The target is acyl-[acyl-carrier-protein]--UDP-N-acetylglucosamine O-acyltransferase from Planctomycetales.

Target sequence: MATYIADSAVVDPRAEIAEDVHIGPFCVIGPHVTIGRGTRLENSVTVMGHVTIGEENHLFPHTVIGGHPGS

Starting nanobody, numbered sequentially along the chain: DVQLVESGGGSVQAGGSLRLSCAASGKTSSLHAMGWFRQAPGKEREGVAAGITSDGITYYADSVKGRFTVSLDNAENTVYLQMNSLKPEDTALYYCAAFILEPLPGGTYELNSYWGQGTQVTVSS

Backbone model:
Amino acid sequence: MATYIADSAVVDPRAEIAEDVHIGPFCVIGPHVTIGRGTRLENSVTVMGHVTIGEENHLFPHTVIGGHPGS
Amino acid sequence: DVQLVESGGGSVQAGGSLRLSCAASGKTSSLHAMGWFRQAPGKEREGVAAGITSDGITYYADSVKGRFTVSLDNAENTVYLQMNSLKPEDTALYYCAAFILEPLPGGTYELNSYWGQGTQVTVSS
Repeated sequence: MATYIADSAVVDPRAEIAEDVHIGPFCVIGPHVTIGRGTRLENSVTVMGHVTIGEENHLFPHTVIGGHPGS
Repeated sequence: DVQLVESGGGSVQAGGSLRLSCAASGKTSSLHAMGWFRQAPGKEREGVAAGITSDGITYYADSVKGRFTVSLDNAENTVYLQMNSLKPEDTALYYCAAFILEPLPGGTYELNSYWGQGTQVTVSS
């Protein structure tokens, strides 16, 4: 199964992205992130900091995990 | 380890309202967010609305803004979705989701999601 990463997404090359992952447009994925098999990130998801996203997750558009100053 | 039970679905005419509820049970101590997704026949599952447990920040799909309201009862680990001004295109199987953001040794966090079996909403014109 193939992982899909939209052209407009910014995924740090050190991030560990498993099989069958879908990364939608305008997502931002930091260097210390692991994303498990089958996980889908809808558009504009930001994941920064030291975060492991498990298998078969589905994150809402505009979700922000880690690294952000106010929320 | 987390079980979710949805209720409140049903059939309604366009312009009507429904209120969904979903209670989480099990290992909920690191519950980060709860929300609603939906899937209509032949379409991909899409996010509808969600709320963050710690600060109450909410997220909505553009298609439901102004019509749907998500709310959380942290004491009961329950999420609600008030659906007003319903349209035929809102017809779908609505799933409750819970997101557990657990701290791990070494300053890392692990995010896992848990899902209910869904409750049907049907809006007729």

All structures and binding outcomes here were predicted by computation, and none was measured.

## Design 1

The nanobody received D55G in CDR2 and G107A and E110P in CDR3. D55 had no steady contact, while G107 grazed target H50 and E110 grazed target T52. Predicted binding was weaker than for the parent, the starting nanobody. No reliable pose emerged, but proline may have distorted the stretch of CDR3 that paired with the target's strand.

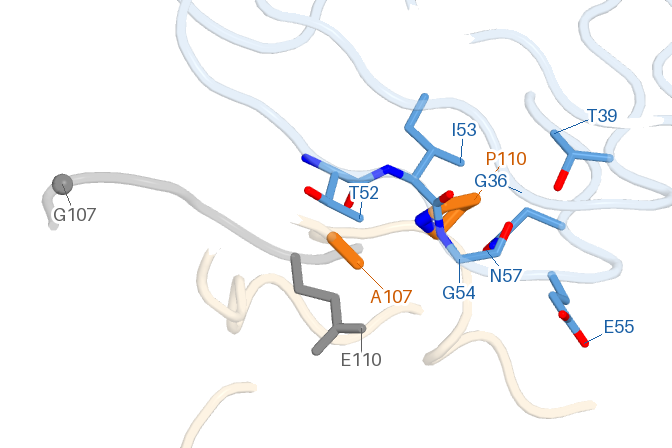
E110P and G107A laid onto the parent's pose near target T52, I53 and G54, with old side chains gray, new ones orange and target residues blue. These views use one predicted model apiece and draw its polar contacts as dashes; the text counts only contacts that most of the models share.

## Design 2

L111I and N112S changed neighbors in CDR3. L111 paired its backbone with target T52 and G54 and packed against I53 and L59; N112 brushed target G54, E55 and N57. The design was a poorer predicted binder and could not be placed confidently. Isoleucine branches closer to the backbone and perhaps fitted leucine's site badly.

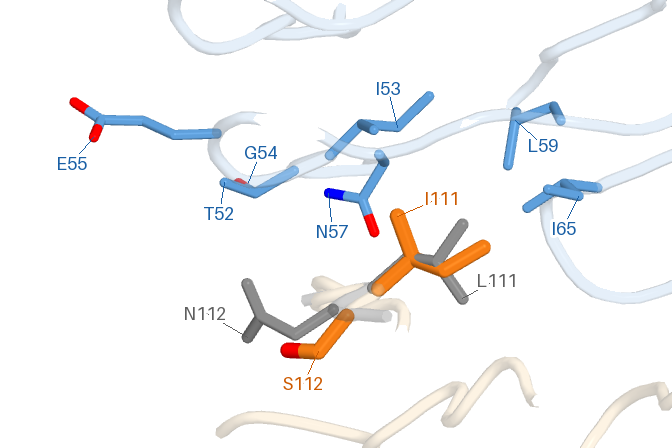
L111I and N112S beside target I53, N57 and L59.

## Design 3

F99D and S113T accompanied L111V at that same site. F99 lightly touched target H58 and F60, and S113 hydrogen-bonded to target N57. Together they were predicted to weaken binding. The pose was uncertain, though valine may have been too short to replace leucine.

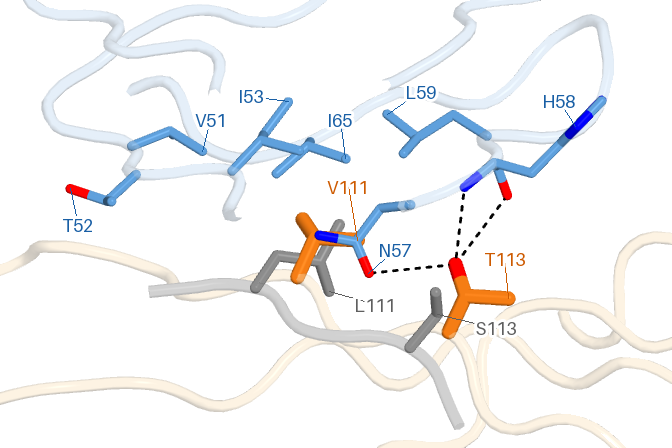
L111V and S113T near target I53, N57 and L59.

## Design 4

Y109D replaced a residue whose backbone paired with target H50 and T52, while E110G and N112G removed lightly contacting side chains. The result was expected to be a weaker binder. No dependable complex was modelled; the glycines may have made the pairing segment too flexible.

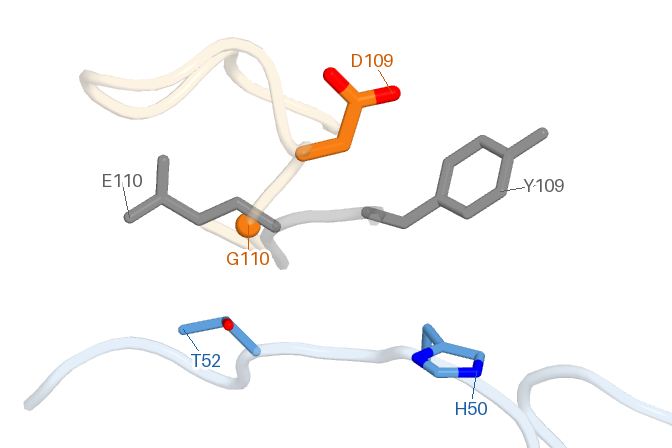
Y109D and E110G laid onto the parent's pose beside target H50 and T52.

## Design 5

Y59L changed a CDR2 residue resting against target H62. L111G removed the side chain on target I53 and L59, and S113A the hydroxyl near target N57. Predicted binding weakened. Lost packing and hydrogen bonding were plausible causes, with no reliable pose to confirm them.

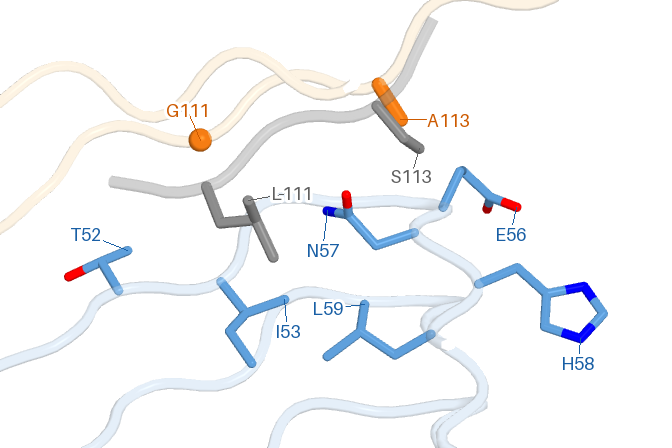
L111G and S113A laid onto the parent's pose near target I53, N57 and L59.

## Design 6

Y59R put a charge where tyrosine met target H62, and S113Y enlarged the serine bonded to target N57. This pair made a poorer predicted binder. Its placement was unresolved, and neither mutation could be blamed individually.

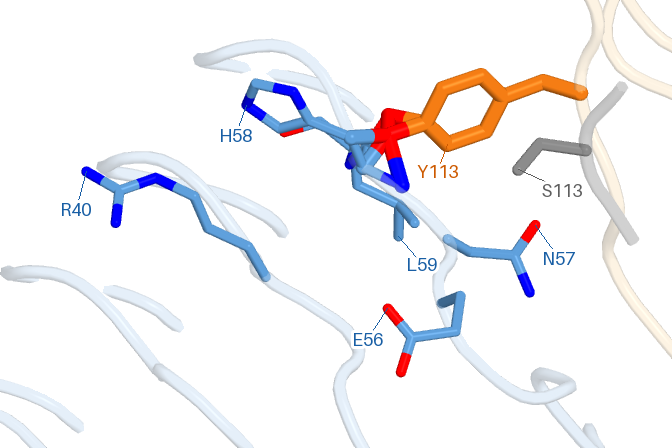
S113Y beside target N57, H58 and L59.

## Design 7

Y59D and T108K introduced charges at positions packed against target H62 and H50, respectively. Binding was predicted to be weaker, and no clear pose formed. Losing the ring at binder position 59, as in the previous two designs, was a possible cause.

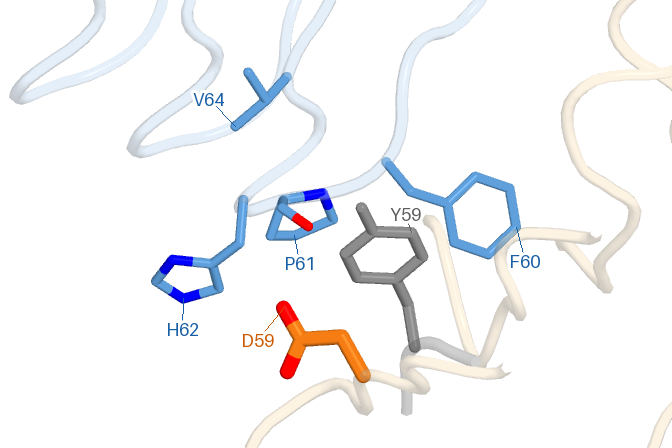
Y59D near target F60, P61 and H62.

## Design 8

G35Y and A50S changed residues that respectively grazed and packed against target F60, while E110V changed one skimming target T52. The combination was predicted to weaken binding. Although the geometry was uncertain, tyrosine in place of glycine may have crowded target F60.

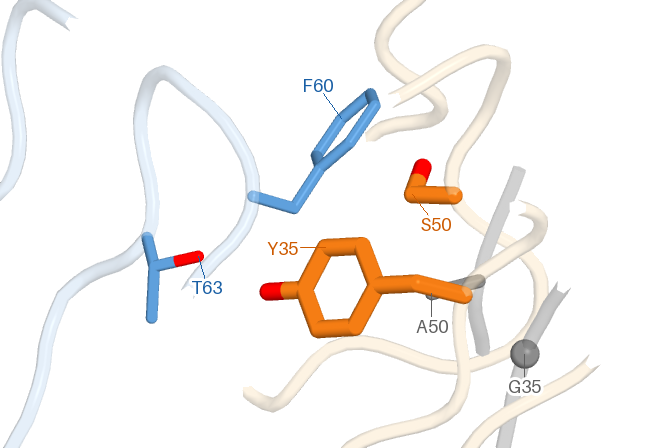
G35Y and A50S beside target F60 and T63.

## Design 9

This design combined A33Q in CDR1 with F99I and T108R in CDR3. A33 had no steady contact, F99 brushed target H58 and F60, and T108 lay against target H50. Predicted binding was much stronger, and the design became the parent.

Q33 now packed against target F60, I99 grazed target H58, and R108 kept the contact with target H50. Binder H32, L101 and L111 also gained packing against target I65. Broader hydrophobic coverage probably helped, though no mutation was tested alone.

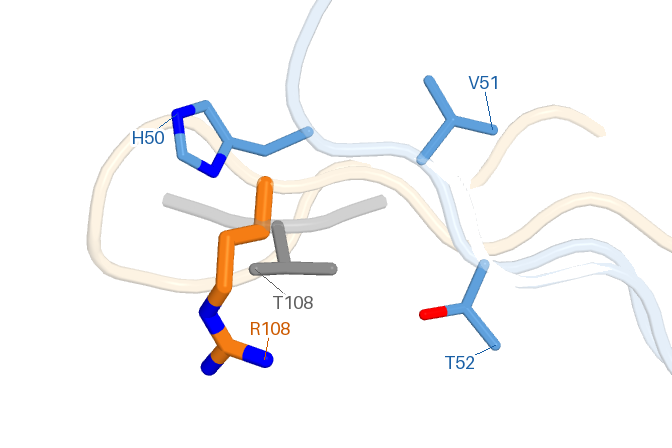
T108R beside target H50, V51 and T52.

## Design 10

Y59W, E110T and S113Y came next. In the new parent, Y59 lay across target F60, P61 and H62, E110 grazed target T52, and S113 hydrogen-bonded to target N57 and the H58 backbone. The design was a far poorer predicted binder, without a trustworthy pose. Tryptophan may have been too bulky for the tyrosine's site.

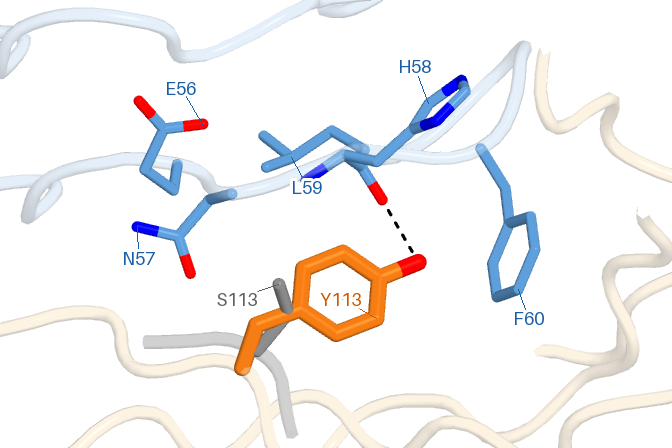
S113Y near target N57, H58, L59 and F60.

## Design 11

E110T and S113Y, at the contacts with target T52, N57 and H58, were now combined with I99E, replacing a residue that skimmed target H58. This set was predicted to strengthen binding greatly, and all three mutations were carried forward.

Y113 kept the backbone hydrogen bond to target N57, packed along N57 through F60, and hydrogen-bonded to the F60 backbone. E99 only brushed target L59, T63 and I65, as T110 did T52. Binder Q33 gained a hydrogen bond to target T63, while binder H32 lost its packing on I65. The tyrosine's reach offered the likeliest explanation, but the contrast with design 10 suggested that any benefit depended on keeping Y59, adding E99, or both.

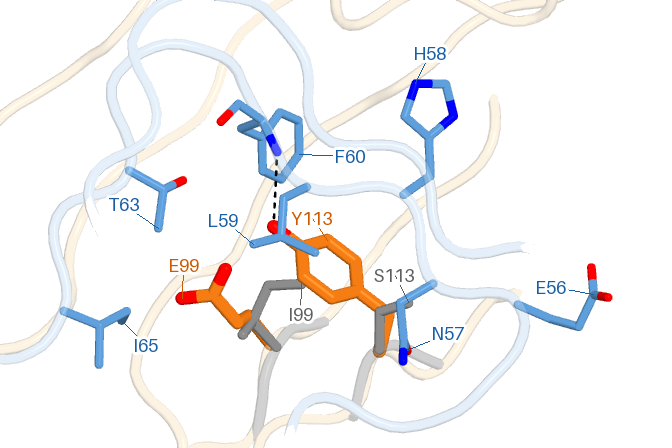
S113Y and I99E beside target N57 through F60, T63 and I65.

## Design 12

Y59V, A97M and R108Q altered the residues packed against target P61 and H62, against F60, and against H50, respectively. Predicted binding was much weaker. With no credible pose, the cause stayed open: valine may have covered too little surface, or methionine may have crowded target F60.

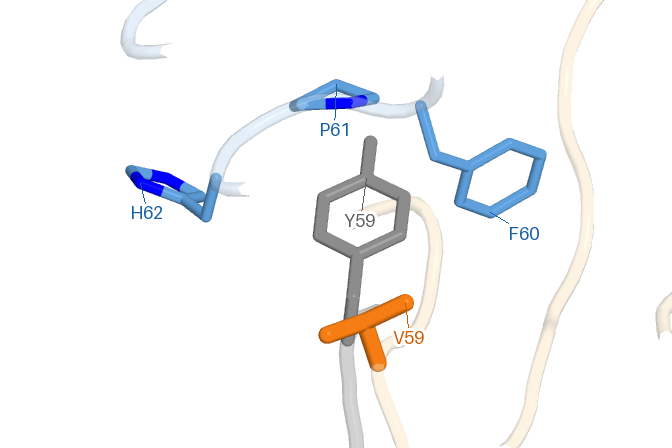
Y59V near target F60, P61 and H62.

## Design 13

R108S, Y109F and Y113K all fell in CDR3. R108 rested on target H50, Y109 paired with the target strand, and Y113 spanned target N57 through F60. The design was expected to be a much weaker binder.

S108 and F109 preserved their positions' contacts, but K113 packed only against target N57 and hydrogen-bonded to the E56 backbone. The pose shifted. Binder L111 gained a backbone hydrogen bond to target N57, but binder Q33 lost its bond to T63 and framework R45 lost its hold on H58. Removing the ring at 113 probably unsettled the wider interface.

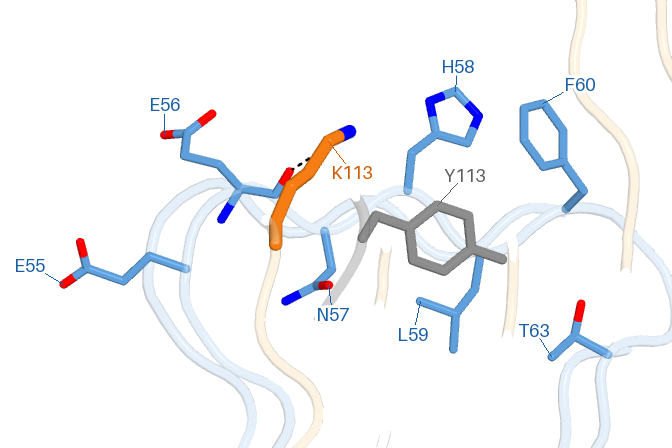
Y113K beside target E56, N57, H58 and F60.

## Design 14

I100V shortened a residue with no steady contact, and T110L replaced one that only grazed target T52. The result was a better predicted binder and became the parent. V100 still made no steady contact, whereas L110 packed against target T52. Leucine's longer nonpolar side chain likely helped by reaching the threonine, although an indirect effect of V100 remained possible.

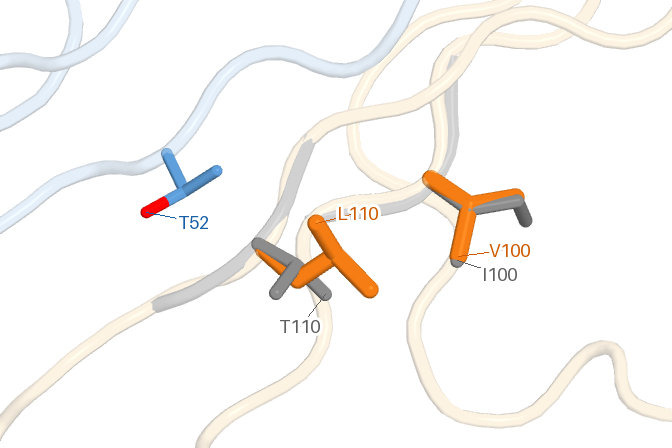
T110L and I100V with target T52.

## Design 15

E99P was paired with L111I. E99 lightly touched target L59, T63 and I65, while L111 paired with the target backbone and nestled against I53, L59 and I65. The pair was predicted to weaken binding sharply, and no convincing pose emerged. Proline may have bent CDR3, and isoleucine may again have fitted poorly.

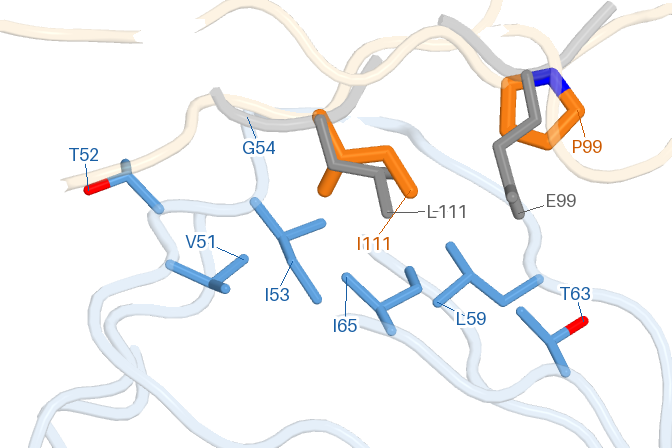
L111I and E99P near target I53, L59, T63 and I65.

## Design 16

G35A added a methyl group near target F60, L110Y enlarged the residue on target T52, and L111M replaced the leucine against target I53, L59 and I65. Predicted binding was far weaker.

M111 kept leucine's contacts, Y110 packed against target T52 and G54, and Y113 gained a hydrogen bond to the target H58 backbone. However, A35 made no steady contact, binder Q33 and A97 lost their packing on target F60, and Q33 lost its bond to target T63. Disruption around F60, possibly from the added methyl, seemed to outweigh the gains.

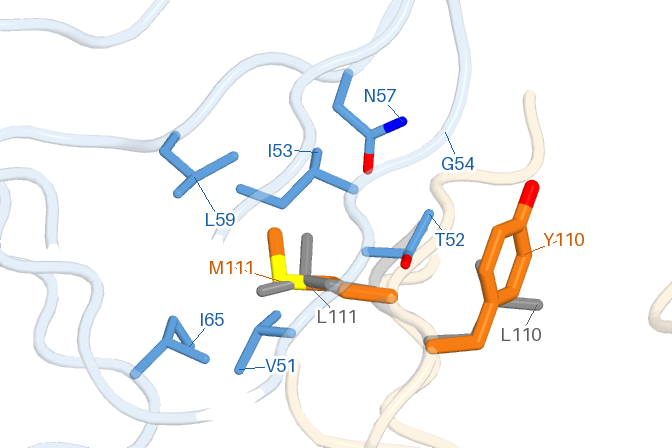
L111M and L110Y beside target T52, I53, G54, L59 and I65.

## Design 17

Y59R and Y113W replaced the tyrosines covering target F60 through H62 and N57 through F60, respectively. This made a much poorer predicted binder with no settled pose. Arginine may have packed less well, and tryptophan lacked the hydroxyl that presumably bonded to the target F60 backbone.

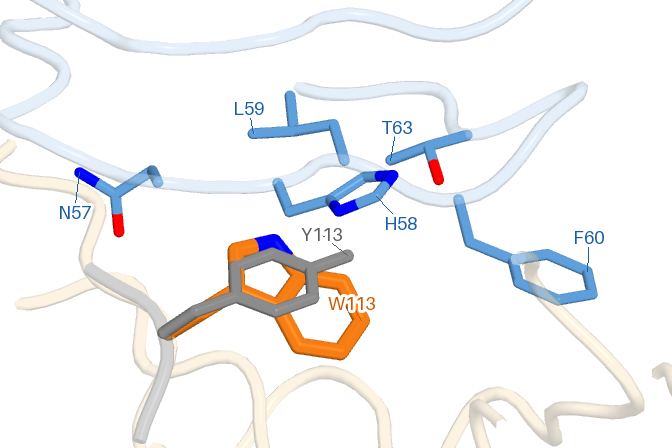
Y113W near target N57, H58, L59 and F60.

## Design 18

E99F restored the original phenylalanine where glutamate brushed target L59, T63 and I65, and L110I reshaped the residue against target T52. Binding was expected to be much weaker. No reliable contacts were available to explain the loss or separate the mutations.

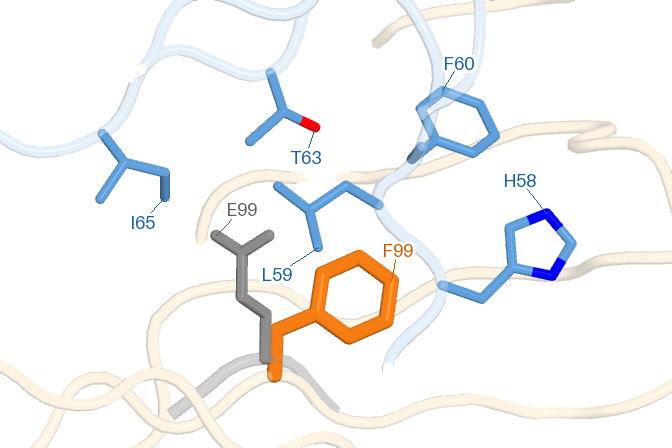
E99F beside target L59, F60, T63 and I65.

## The best design and what the target favored

Design 14 was the best overall. It carried A33Q, F99E, I100V, T108R, E110L and S113Y, and was a far better predicted binder than the start, with a confidently modelled interface.

Final sequence: DVQLVESGGGSVQAGGSLRLSCAASGKTSSLHQMGWFRQAPGKEREGVAAGITSDGITYYADSVKGRFTVSLDNAENTVYLQMNSLKPEDTALYYCAAEVLEPLPGGRYLLNYYWGQGTQVTVSS

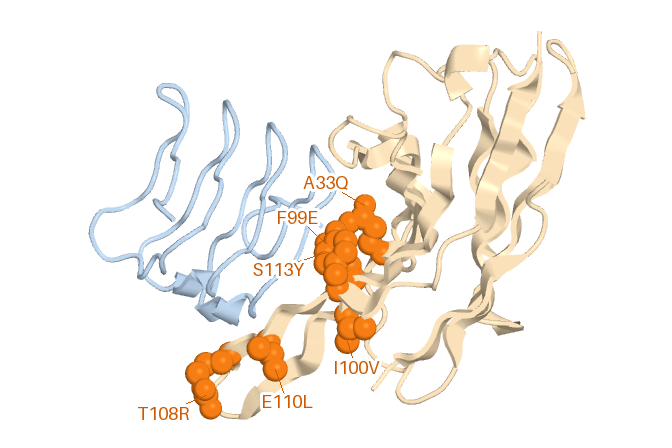
The final complex, with the target pale blue, the binder pale orange and side chains that differ from the start as orange spheres.

The predictions favored a CDR3 whose backbone at 109 and 111 paired with target H50, T52 and G54. Along it, they favored leucine at 110 against target T52, leucine at 111 against target I53, L59 and I65, and tyrosine at 113, offering both a ring and a hydroxyl to target N57 through F60.

Target F60 was the other focus, surrounded by binder Q33, F37, A50, Y59 and A97, with Q33 also bonding to target T63. Framework F37, R45 and W115 held target H58, and binder E44 formed a salt bridge with target R40, but these framework positions were never varied. E99, V100 and R108 arrived with other mutations, so their own value remained uncertain.

The predictions disfavored every design that replaced binder Y59 or L111, enlarged G35, A50 or A97, put proline or glycine into CDR3, or exchanged Y113 for lysine or tryptophan. Each of those changes was tested only in combination, so they are grounds for caution rather than firm rules.